The site on this target, a response regulatory domain-containing protein from candidate phyla bacteria, poses a mixed chemical problem. It combines an exposed strand edge, whose backbone needs hydrogen-bond partners, with small hydrophobic side chains on a neighboring helix and charged groups nearby. A 94-residue minibinder has to suit them all at once. Every structure and binding verdict here is computed, and none has been tested by experiment.

The target: MRATPLAGVRILLVDDDELVRDSLQEFFVECGAVVVAAASARAGLKAFTQAPPDVLVSDLRMPPGEDGFWLIAAVRALRPEQGGEVPAVAVTGDVIAASQAMAAGFHAVHGKPPRLPDLAALVARLAGVA

The starting binder: DNIFEIKIKFFEFVPEPGKGLIINLELTVNGVPVYVTFEFDKDGNFTIRLESEEADKEFLKALGKELAKKIEEAAKKSGEPLPTIALEVMAKLQ

Predicted starting complex, target first:
Amino acid sequence: MRATPLAGVRILLVDDDELVRDSLQEFFVECGAVVVAAASARAGLKAFTQAPPDVLVSDLRMPPGEDGFWLIAAVRALRPEQGGEVPAVAVTGDVIAASQAMAAGFHAVHGKPPRLPDLAALVARLAGVA
Amino acid sequence: DNIFEIKIKFFEFVPEPGKGLIINLELTVNGVPVYVTFEFDKDGNFTIRLESEEADKEFLKALGKELAKKIEEAAKKSGEPLPTIALEVMAKLQ
């Protein structure tokens, strides 16, 4: 309840919806995480290369422009020491897009609207702290 | 035939360490809430678990049989991974 299950976990959060992004950032910070938030796939990649996170949490559909599939492909092209193997969670309400996310390089998919305690547990597992 | 009207309310795809993949879904089926868990192993097998407070046992049994049948039929026609096939089946039933 008042535990910090993500204490010290560095999360890069990428979502173009300001309300979803702010809500998730607030929640992850309450869980003890260090969060960097980006409003687009390109901003996400820039933030990623500046400071690779412990876990990437990204939306799949971010129109207009590049989407979460573009972002994960760019990340997976990086060398391991640059974060190319980072655990990554896709967040989406689109079940068809979700079926493609695992093949694109995401390790897990979480539906929308997010179930916050479940999402935190998933991120903790992928970060190796649970 | 589609005797079940399915709507997907929530889903989550989670890796199972050292094994395969778990897909959790929250559905309504003919307006009745049903929770579905698919578990996929590395050998190409899967199991389906169904839970509902409102649906009776025979309804859940029929639903599980239909889902398994559709996934198995789709798997015969596709070279894609079984979890991907299951998701595509669920999306088509919606």
């Amino acid at each position: 309840m008042r535990a910090t299950p993500l204490a010290g976990v560095r999360i890069l959060l990428v979502d173009d919806d300001e309300l979803v992004r702010d809500s998730l950032q607030e929640f992850f910070v309450e869980c003890g995480a260090v969060v960097v938030a980006a409003a687009s796939a390109r901003a996400g990649l820039k933030a990623f290369t500046q400071a690779p996170p412990d876990v990437l949490v990204s939306d799949l559909r971010m129109p207009p422009g590049e989407d979460g599939f573009w972002l994960i492909a760019a990340v997976r092209a990086l060398r391991p020491e640059q974060g190319g193997e980072v655990p990554a969670v896709a967040v989406t309400g689109d079940v068809i897009a979700a079926s493609q996310a695992m093949a694109a390089g995401f390790h897990a998919v979480h539906g929308k609207p997010p179930r916050l305690p479940d999402l935190a547990a998933l991120v903790a597992r992928l970060a190796g702290v649970a | 035939d589609n005797i079940f009207e399915i709507k997907i309310k929530f889903f989550e795809f989670v890796p199972e360490p050292g094994k395969g993949l778990i897909i959790n879904l929250e559905l309504t089926v003919n307006g009745v809430p049903v929770y579905v868990t698919f578990e996929f192993d590395k050998d190409g097998n899967f199991t389906i678990r169904l839970e509902s407070e409102e649906a009776d046992k025979e309804f859940l049994k029929a639903l599980g049989k239909e889902l398994a049948k559709k996934i198995e039929e789709a798997a015969k026609k596709s070279g894609e991974p079984l979890p991907t096939i299951a998701l595509e089946v669920m999306a088509k039933l919606q």

The binder lays its first strand along the target's Val109 and Gly111, while its second helix meets the target's Ile96 and Ser99. Each round mutates the parent sequence, meaning the best binder so far.

## Round 1: Phe11 and Glu12

With leucine in place of Phe11 and aspartate in place of Glu12, the variant is predicted to bind far more weakly than the parent sequence. The original Phe11 ring nestles among the target's Thr92 to Val95, Ala98 and Gly111, while Glu12 only grazes the target. Leucine may underfill that hollow, but the variant has no reliable pose to inspect.

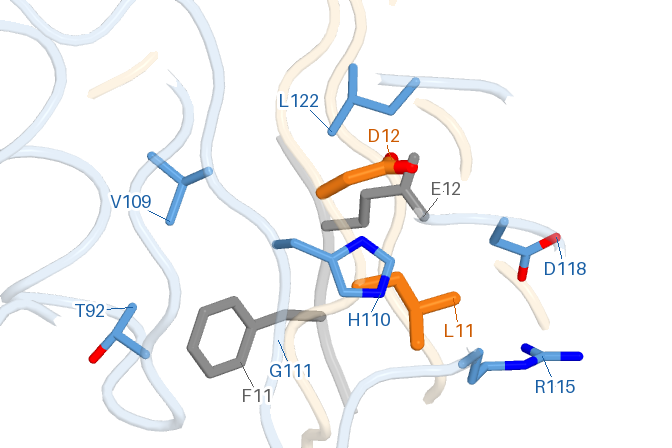
Leucine in place of Phe11 and aspartate in place of Glu12 near the target's Thr92, His110 and Gly111, with old side chains gray, new ones orange and target residues blue. The close-ups each come from a single predicted structure, whose polar contacts are dashed; the text counts only contacts that most of the models share.

## Round 2: Leu87 and Gln94

My read on lysine in place of Leu87 and methionine in place of Gln94: probably no real difference in predicted affinity. Lysine rests on the target's Ser99 as leucine does. Methionine reaches the target's Val95 and Ile96, but the binder's Ile8 and Ala91 let go of them, which may cancel any benefit.

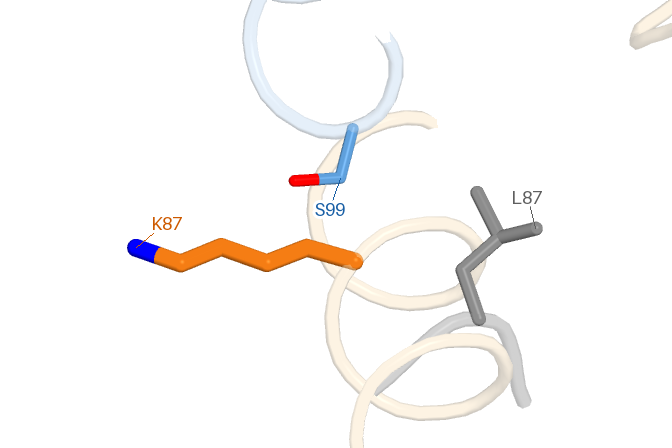
Lysine in place of Leu87 beside the target's Ser99, with the old binder laid onto the new pose.

## Round 3: Phe10 and Ala91

With valine in place of Phe10 and serine in place of Ala91, predicted binding drops sharply, and no convincing pose emerges. In the parent sequence, Phe10 covers the target's His110, Gly111 and Arg115, and Ala91 touches its Ile96. Both mutations remove nonpolar surface, so either could be responsible.

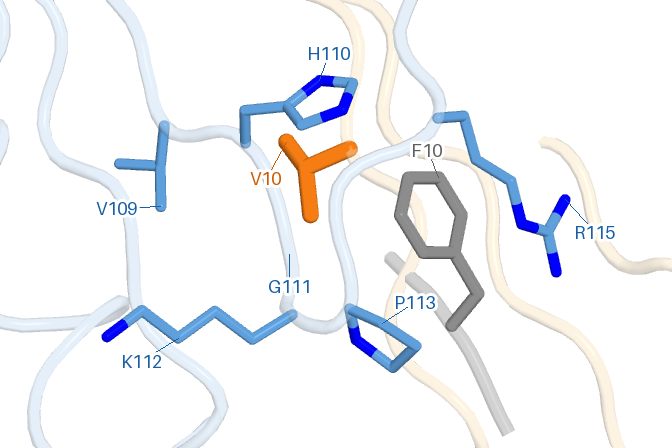
Valine in place of Phe10 near the target's His110, Gly111 and Arg115, with the variant laid onto the earlier pose.

## Round 4: Pro15 and Glu16

For alanine in place of Pro15 and leucine in place of Glu16, the computed verdict is favorable, and this becomes the parent sequence. Position 15 trades contacts with the target's Ala108 and Arg125 for a backbone hydrogen bond to its His107. Unlike proline, alanine has a backbone NH, so it plausibly extends the strand pairing. Leu16 finds no steady contact, though its contribution cannot be separated.

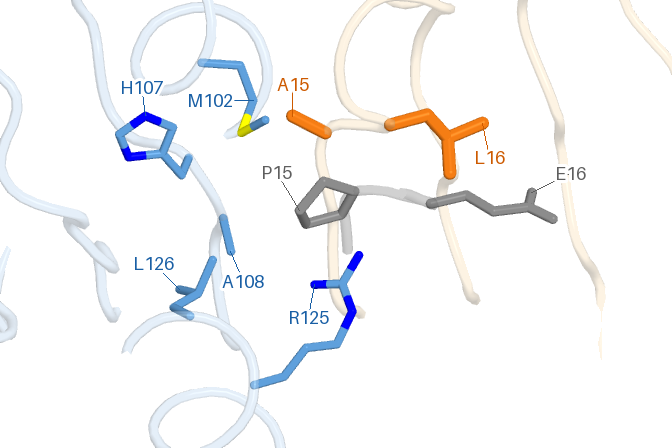
Alanine in place of Pro15 and leucine in place of Glu16 near the target's His107, Ala108 and Arg125.

## Round 5: Phe11 and Glu26

The variant with tyrosine in place of Phe11 and alanine in place of Glu26 is predicted to bind much less tightly. Tyrosine gains hydrogen bonds to the target's backbone but keeps less of phenylalanine's packing, and alanine gives up the salt bridge to the target's Arg115. The new bonds apparently fail to cover the losses.

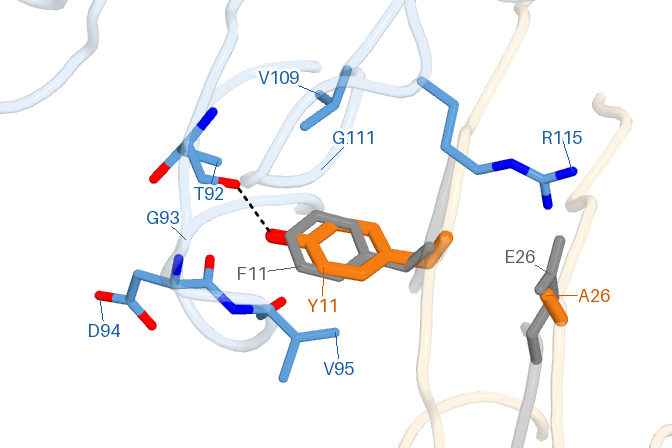
Tyrosine in place of Phe11 and alanine in place of Glu26, with the target's Thr92, Val95 and Arg115.

## Round 6: Ile3 and Phe11

Proline in place of both Ile3 and Phe11 gives far weaker predicted binding and no trustworthy pose. Ile3 has no steady contact to lose, so position 11 is the likelier cause. Proline there removes both the ring and the NH available for pairing with the target's Gly111.

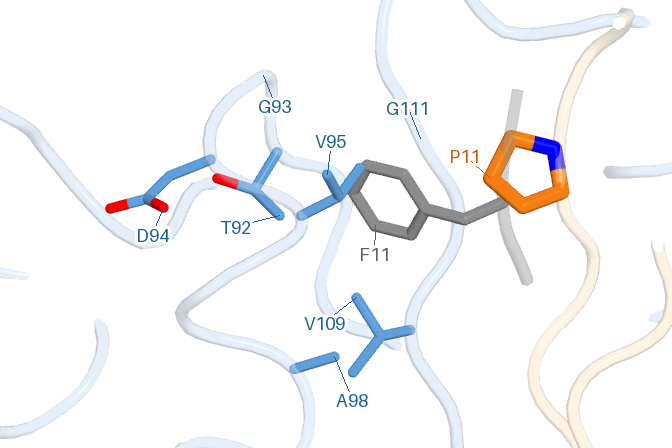
Proline in place of Phe11 near the target's Val95, Ala98 and Gly111.

## Round 7: Phe11, Phe13 and Leu87

I read tyrosine in place of Phe11, with alanine in place of both Phe13 and Leu87, as a probable loss in modelled affinity. Tyrosine again bonds to the target's Thr92 backbone but loses packing along that stretch. Ala13 keeps its backbone bond to the target's Val109 while shedding the ring's contacts, and Ala87 sits against its Ser99. Blame cannot be assigned from this round alone.

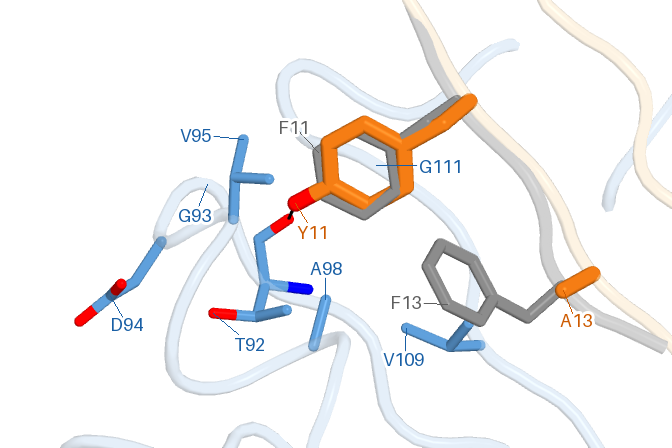
Tyrosine in place of Phe11 and alanine in place of Phe13 near the target's Thr92, Val95 and Val109.

## Round 8: Glu12 and Thr84

With serine in place of both Glu12 and Thr84, predicted binding goes down. In the current parent sequence, Glu12 hydrogen-bonds to the target's His110 and leans on its Leu122, contacts that serine seems too short to make. Position 84 also loses its hydrogen bond to the target's Ser99.

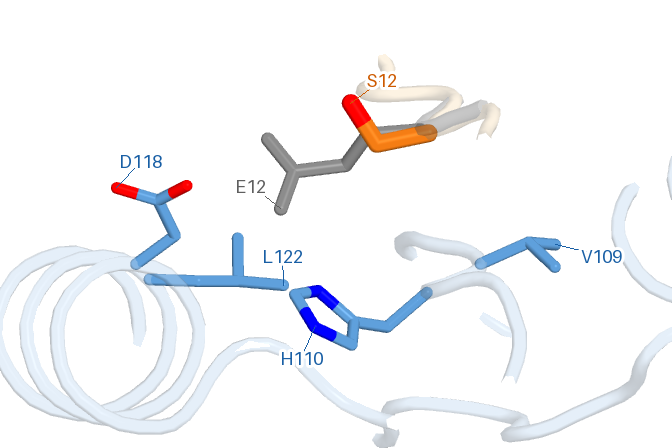
Serine in place of Glu12 near the target's Val109, His110 and Leu122.

## Round 9: Lys9 and Phe13

For glutamate in place of Lys9 and alanine in place of Phe13, the predicted verdict is favorable, and both are carried forward. Position 9 only brushes the target's Arg115 either way, though a negative charge may suit it better. Ala13 keeps the backbone bond to the target's Val109, and the binder's Thr84, Leu87 and Glu88 now settle against its Ser99 and Ile96. Perhaps removing the ring lets the helices approach. In hindsight, round 7's loss more likely lies with Tyr11 or Ala87.

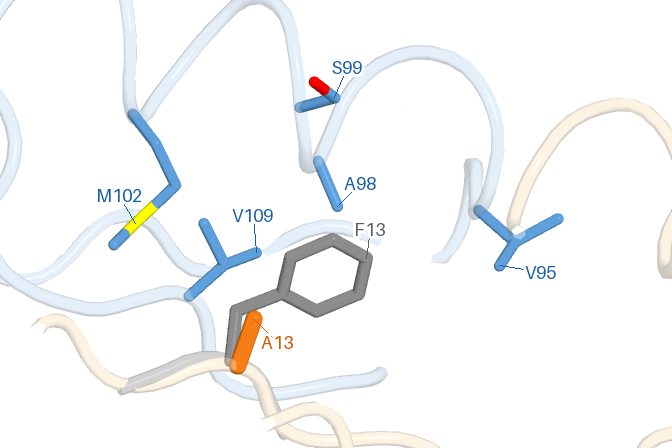
Alanine in place of Phe13, with the target's Val95, Ser99, Met102 and Val109.

## Round 10: Phe11, Val14 and Glu26

The variant with leucine in place of Phe11, threonine in place of Val14 and lysine in place of Glu26 is expected to bind far less tightly. Leucine keeps the backbone bond but leaves the hollow, and threonine shifts from the target's Leu122 to its Ala108. Lysine loses the salt bridge and may repel the target's Arg115.

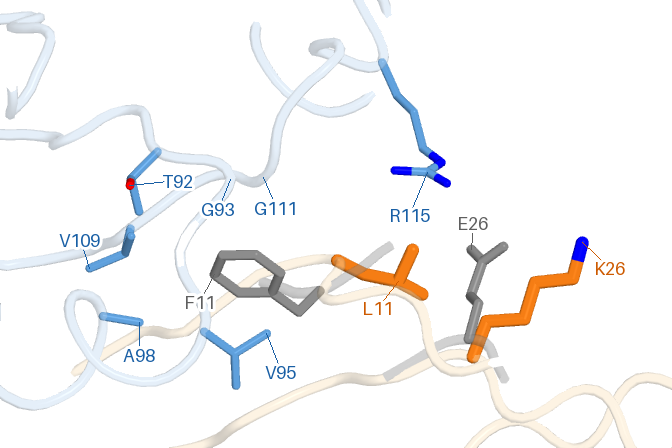
Leucine in place of Phe11 and lysine in place of Glu26 near the target's Val95, Gly111 and Arg115.

## Round 11: Phe10, Pro83 and Glu88

With alanine in place of Phe10, threonine in place of Pro83 and tryptophan in place of Glu88, predicted binding is much weaker. Positions 83 and 88 keep similar contacts, but Ala10 no longer covers the target's His110 and Gly111. As in round 3, the missing ring is a reasonable suspect.

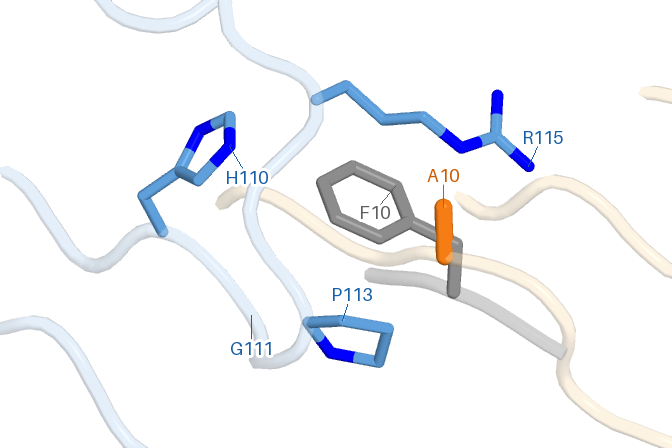
Alanine in place of Phe10 near the target's His110, Gly111 and Arg115.

## Round 12: Phe11 and Leu21

My read on asparagine in place of Phe11 and phenylalanine in place of Leu21: probably a large loss in computed affinity. No dependable pose remains. A small polar amide seems a poor substitute for the ring in the hollow, and Phe21 might crowd the target's Met102, which leucine touches.

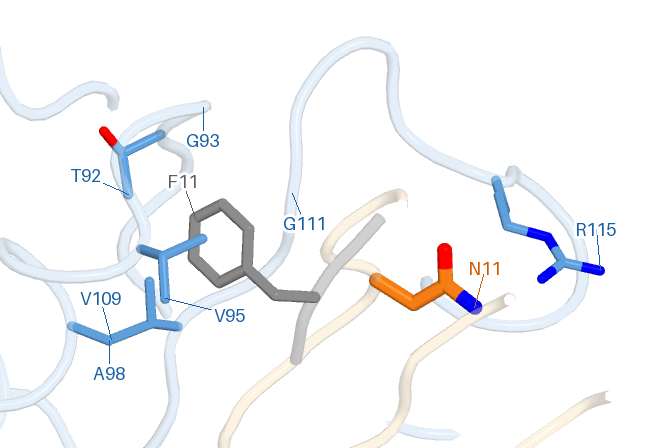
Asparagine in place of Phe11 near the target's Thr92, Val95 and Ala98.

## Round 13: Ile8 and Phe11

With leucine in place of Ile8 and isoleucine in place of Phe11, modelled binding falls. Leu8 makes firmer contact with the target's Val95, but Ile11 packs against only that residue, while keeping its backbone bond. Being hydrophobic seems insufficient here without the ring's breadth.

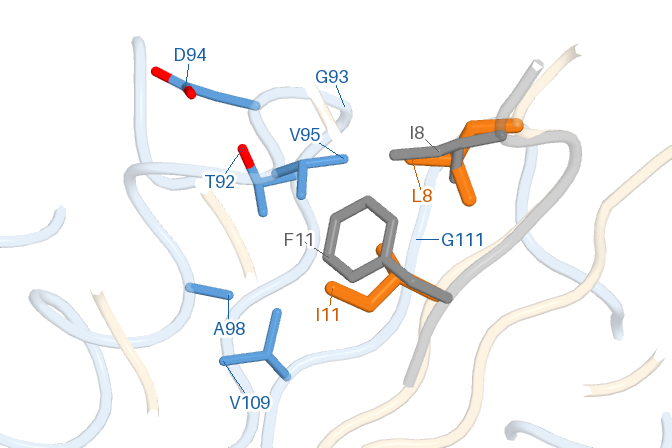
Isoleucine in place of Phe11 and leucine in place of Ile8 near the target's Val95, Ala98 and Gly111.

## Round 14: Leu21, Glu26 and Thr84

For alanine in place of Leu21, aspartate in place of Glu26 and isoleucine in place of Thr84, the computed verdict is favorable, giving a new parent sequence. Aspartate preserves the salt bridge to the target's Arg115. Ala21 releases the target's Met102, while Ile84 exchanges hydrogen bonds with its Ser99 for packing on Met102 and Ala103. That hydrophobic match may explain the gain, though it is not tested alone.

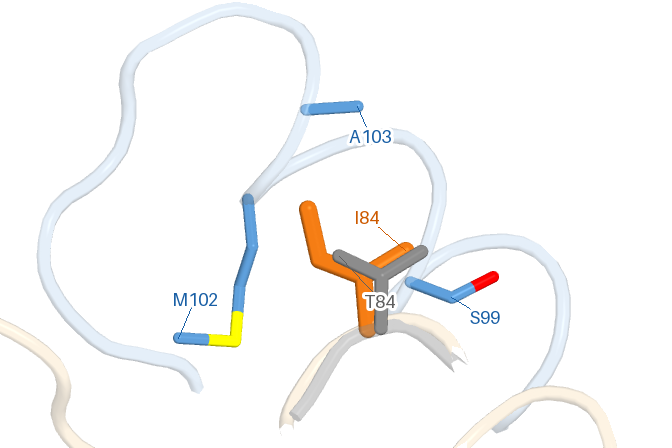
Isoleucine in place of Thr84 beside the target's Ser99, Met102 and Ala103, with the old binder laid onto the new pose.

## Round 15: Leu25 and Glu88

The variant with methionine in place of Leu25 and aspartate in place of Glu88 is predicted to bind about as tightly as the parent sequence. Methionine just reaches the target's Val95, and aspartate turns a glancing contact with its Ser99 into a hydrogen bond. Exposed bonds compete with water, so this one may add little.

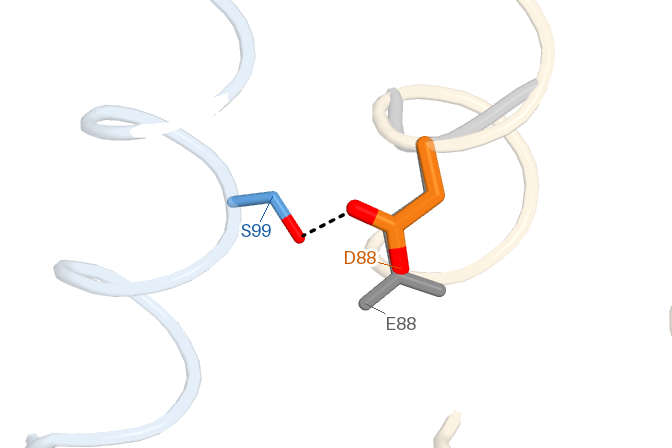
Aspartate in place of Glu88 beside the target's Ser99.

## Round 16: Phe10, Phe11 and Asp26

With threonine in place of Phe10, isoleucine in place of Phe11 and phenylalanine in place of Asp26, predicted binding is far weaker. Positions 10 and 26 lose steady contact, including the salt bridge, and Ile11 packs only on the target's Val95. The surviving backbone bond to the target's Gly111 apparently cannot compensate.

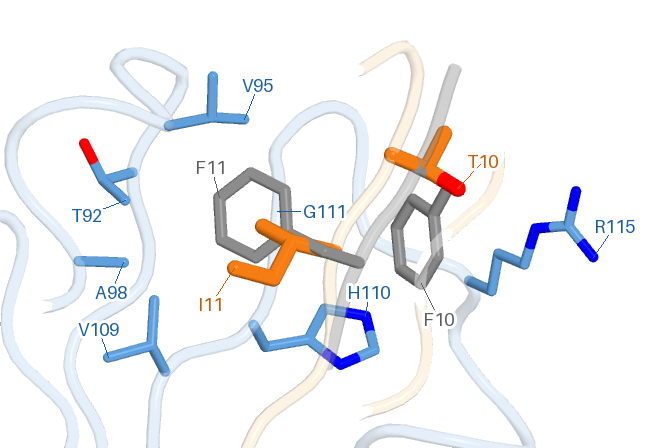
Isoleucine in place of Phe11 and threonine in place of Phe10 near the target's Val95, His110 and Arg115.

## Round 17: Asn24 and Lys65

I read glutamate in place of both Asn24 and Lys65 as making probably no real difference to predicted affinity. Neither position holds a contact with the target before or after, so the added charge is presumably too remote to matter.

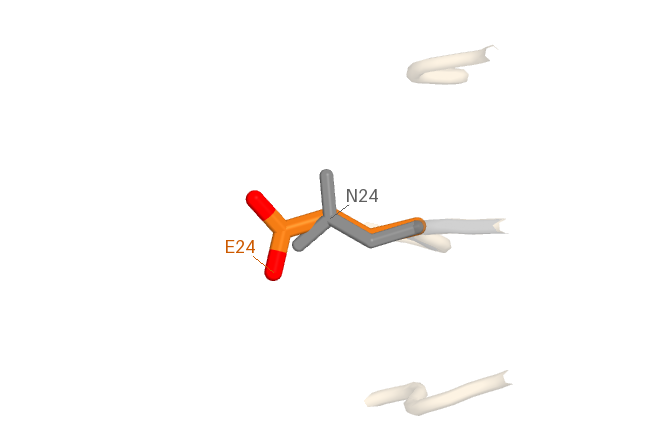
Glutamate in place of Asn24, with no target residue close enough to draw.

## Round 18: Tyr35, Phe59 and Glu88

With phenylalanine in place of Tyr35, leucine in place of Phe59 and aspartate in place of Glu88, computed binding stays put. Positions 35 and 59 remain off the interface. As in round 15, Asp88 bonds to the target's Ser99 while the binder's Ala13 loses touch with its Met102, possibly an even trade.

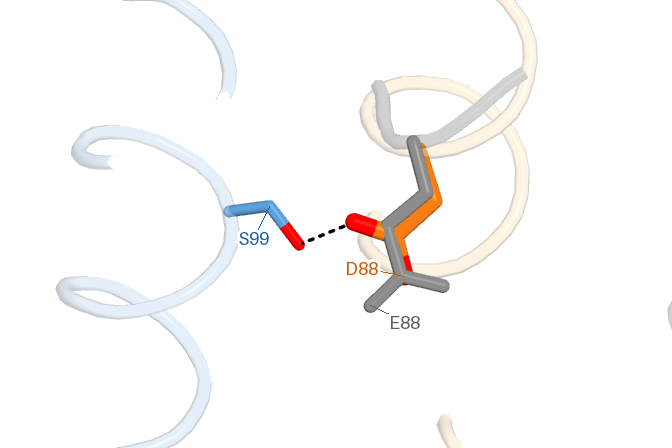
Aspartate in place of Glu88, with the target's Ser99.

## What this target wants

The best design comes from round 14 and also carries the mutations of rounds 4 and 9. It is predicted to bind far better than the start, with a confidently modelled interface.

Its sequence: DNIFEIKIEFFEAVALPGKGAIINLDLTVNGVPVYVTFEFDKDGNFTIRLESEEADKEFLKALGKELAKKIEEAAKKSGEPLPIIALEVMAKLQ

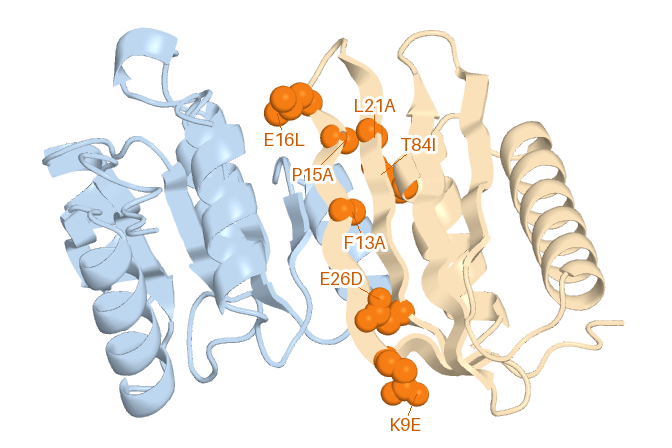
The final complex, with the target pale blue, the binder pale orange and side chains that differ from the start as orange spheres.

The predictions favor a binder strand whose positions 11, 13 and 15 pair with the backbone of the target's Gly111, Val109 and His107. Alanine serves at 13 and 15. They favor phenylalanine at both 10 and 11, one over the target's His110 and Arg115, the other in the hollow by its Val95. Every variant replacing either ring fares worse, although each also carries other mutations.

Around that core, the predictions favor glutamate at 12 for the target's His110, an acid at 26 for its Arg115, and a hydrophobic side chain such as isoleucine at 84 for its Met102 and Ala103. They argue against proline in the pairing strand, shortening Glu12, and giving up ring packing for polar contacts. An extra hydrogen bond from position 88, or changes away from the interface, bring no predicted gain.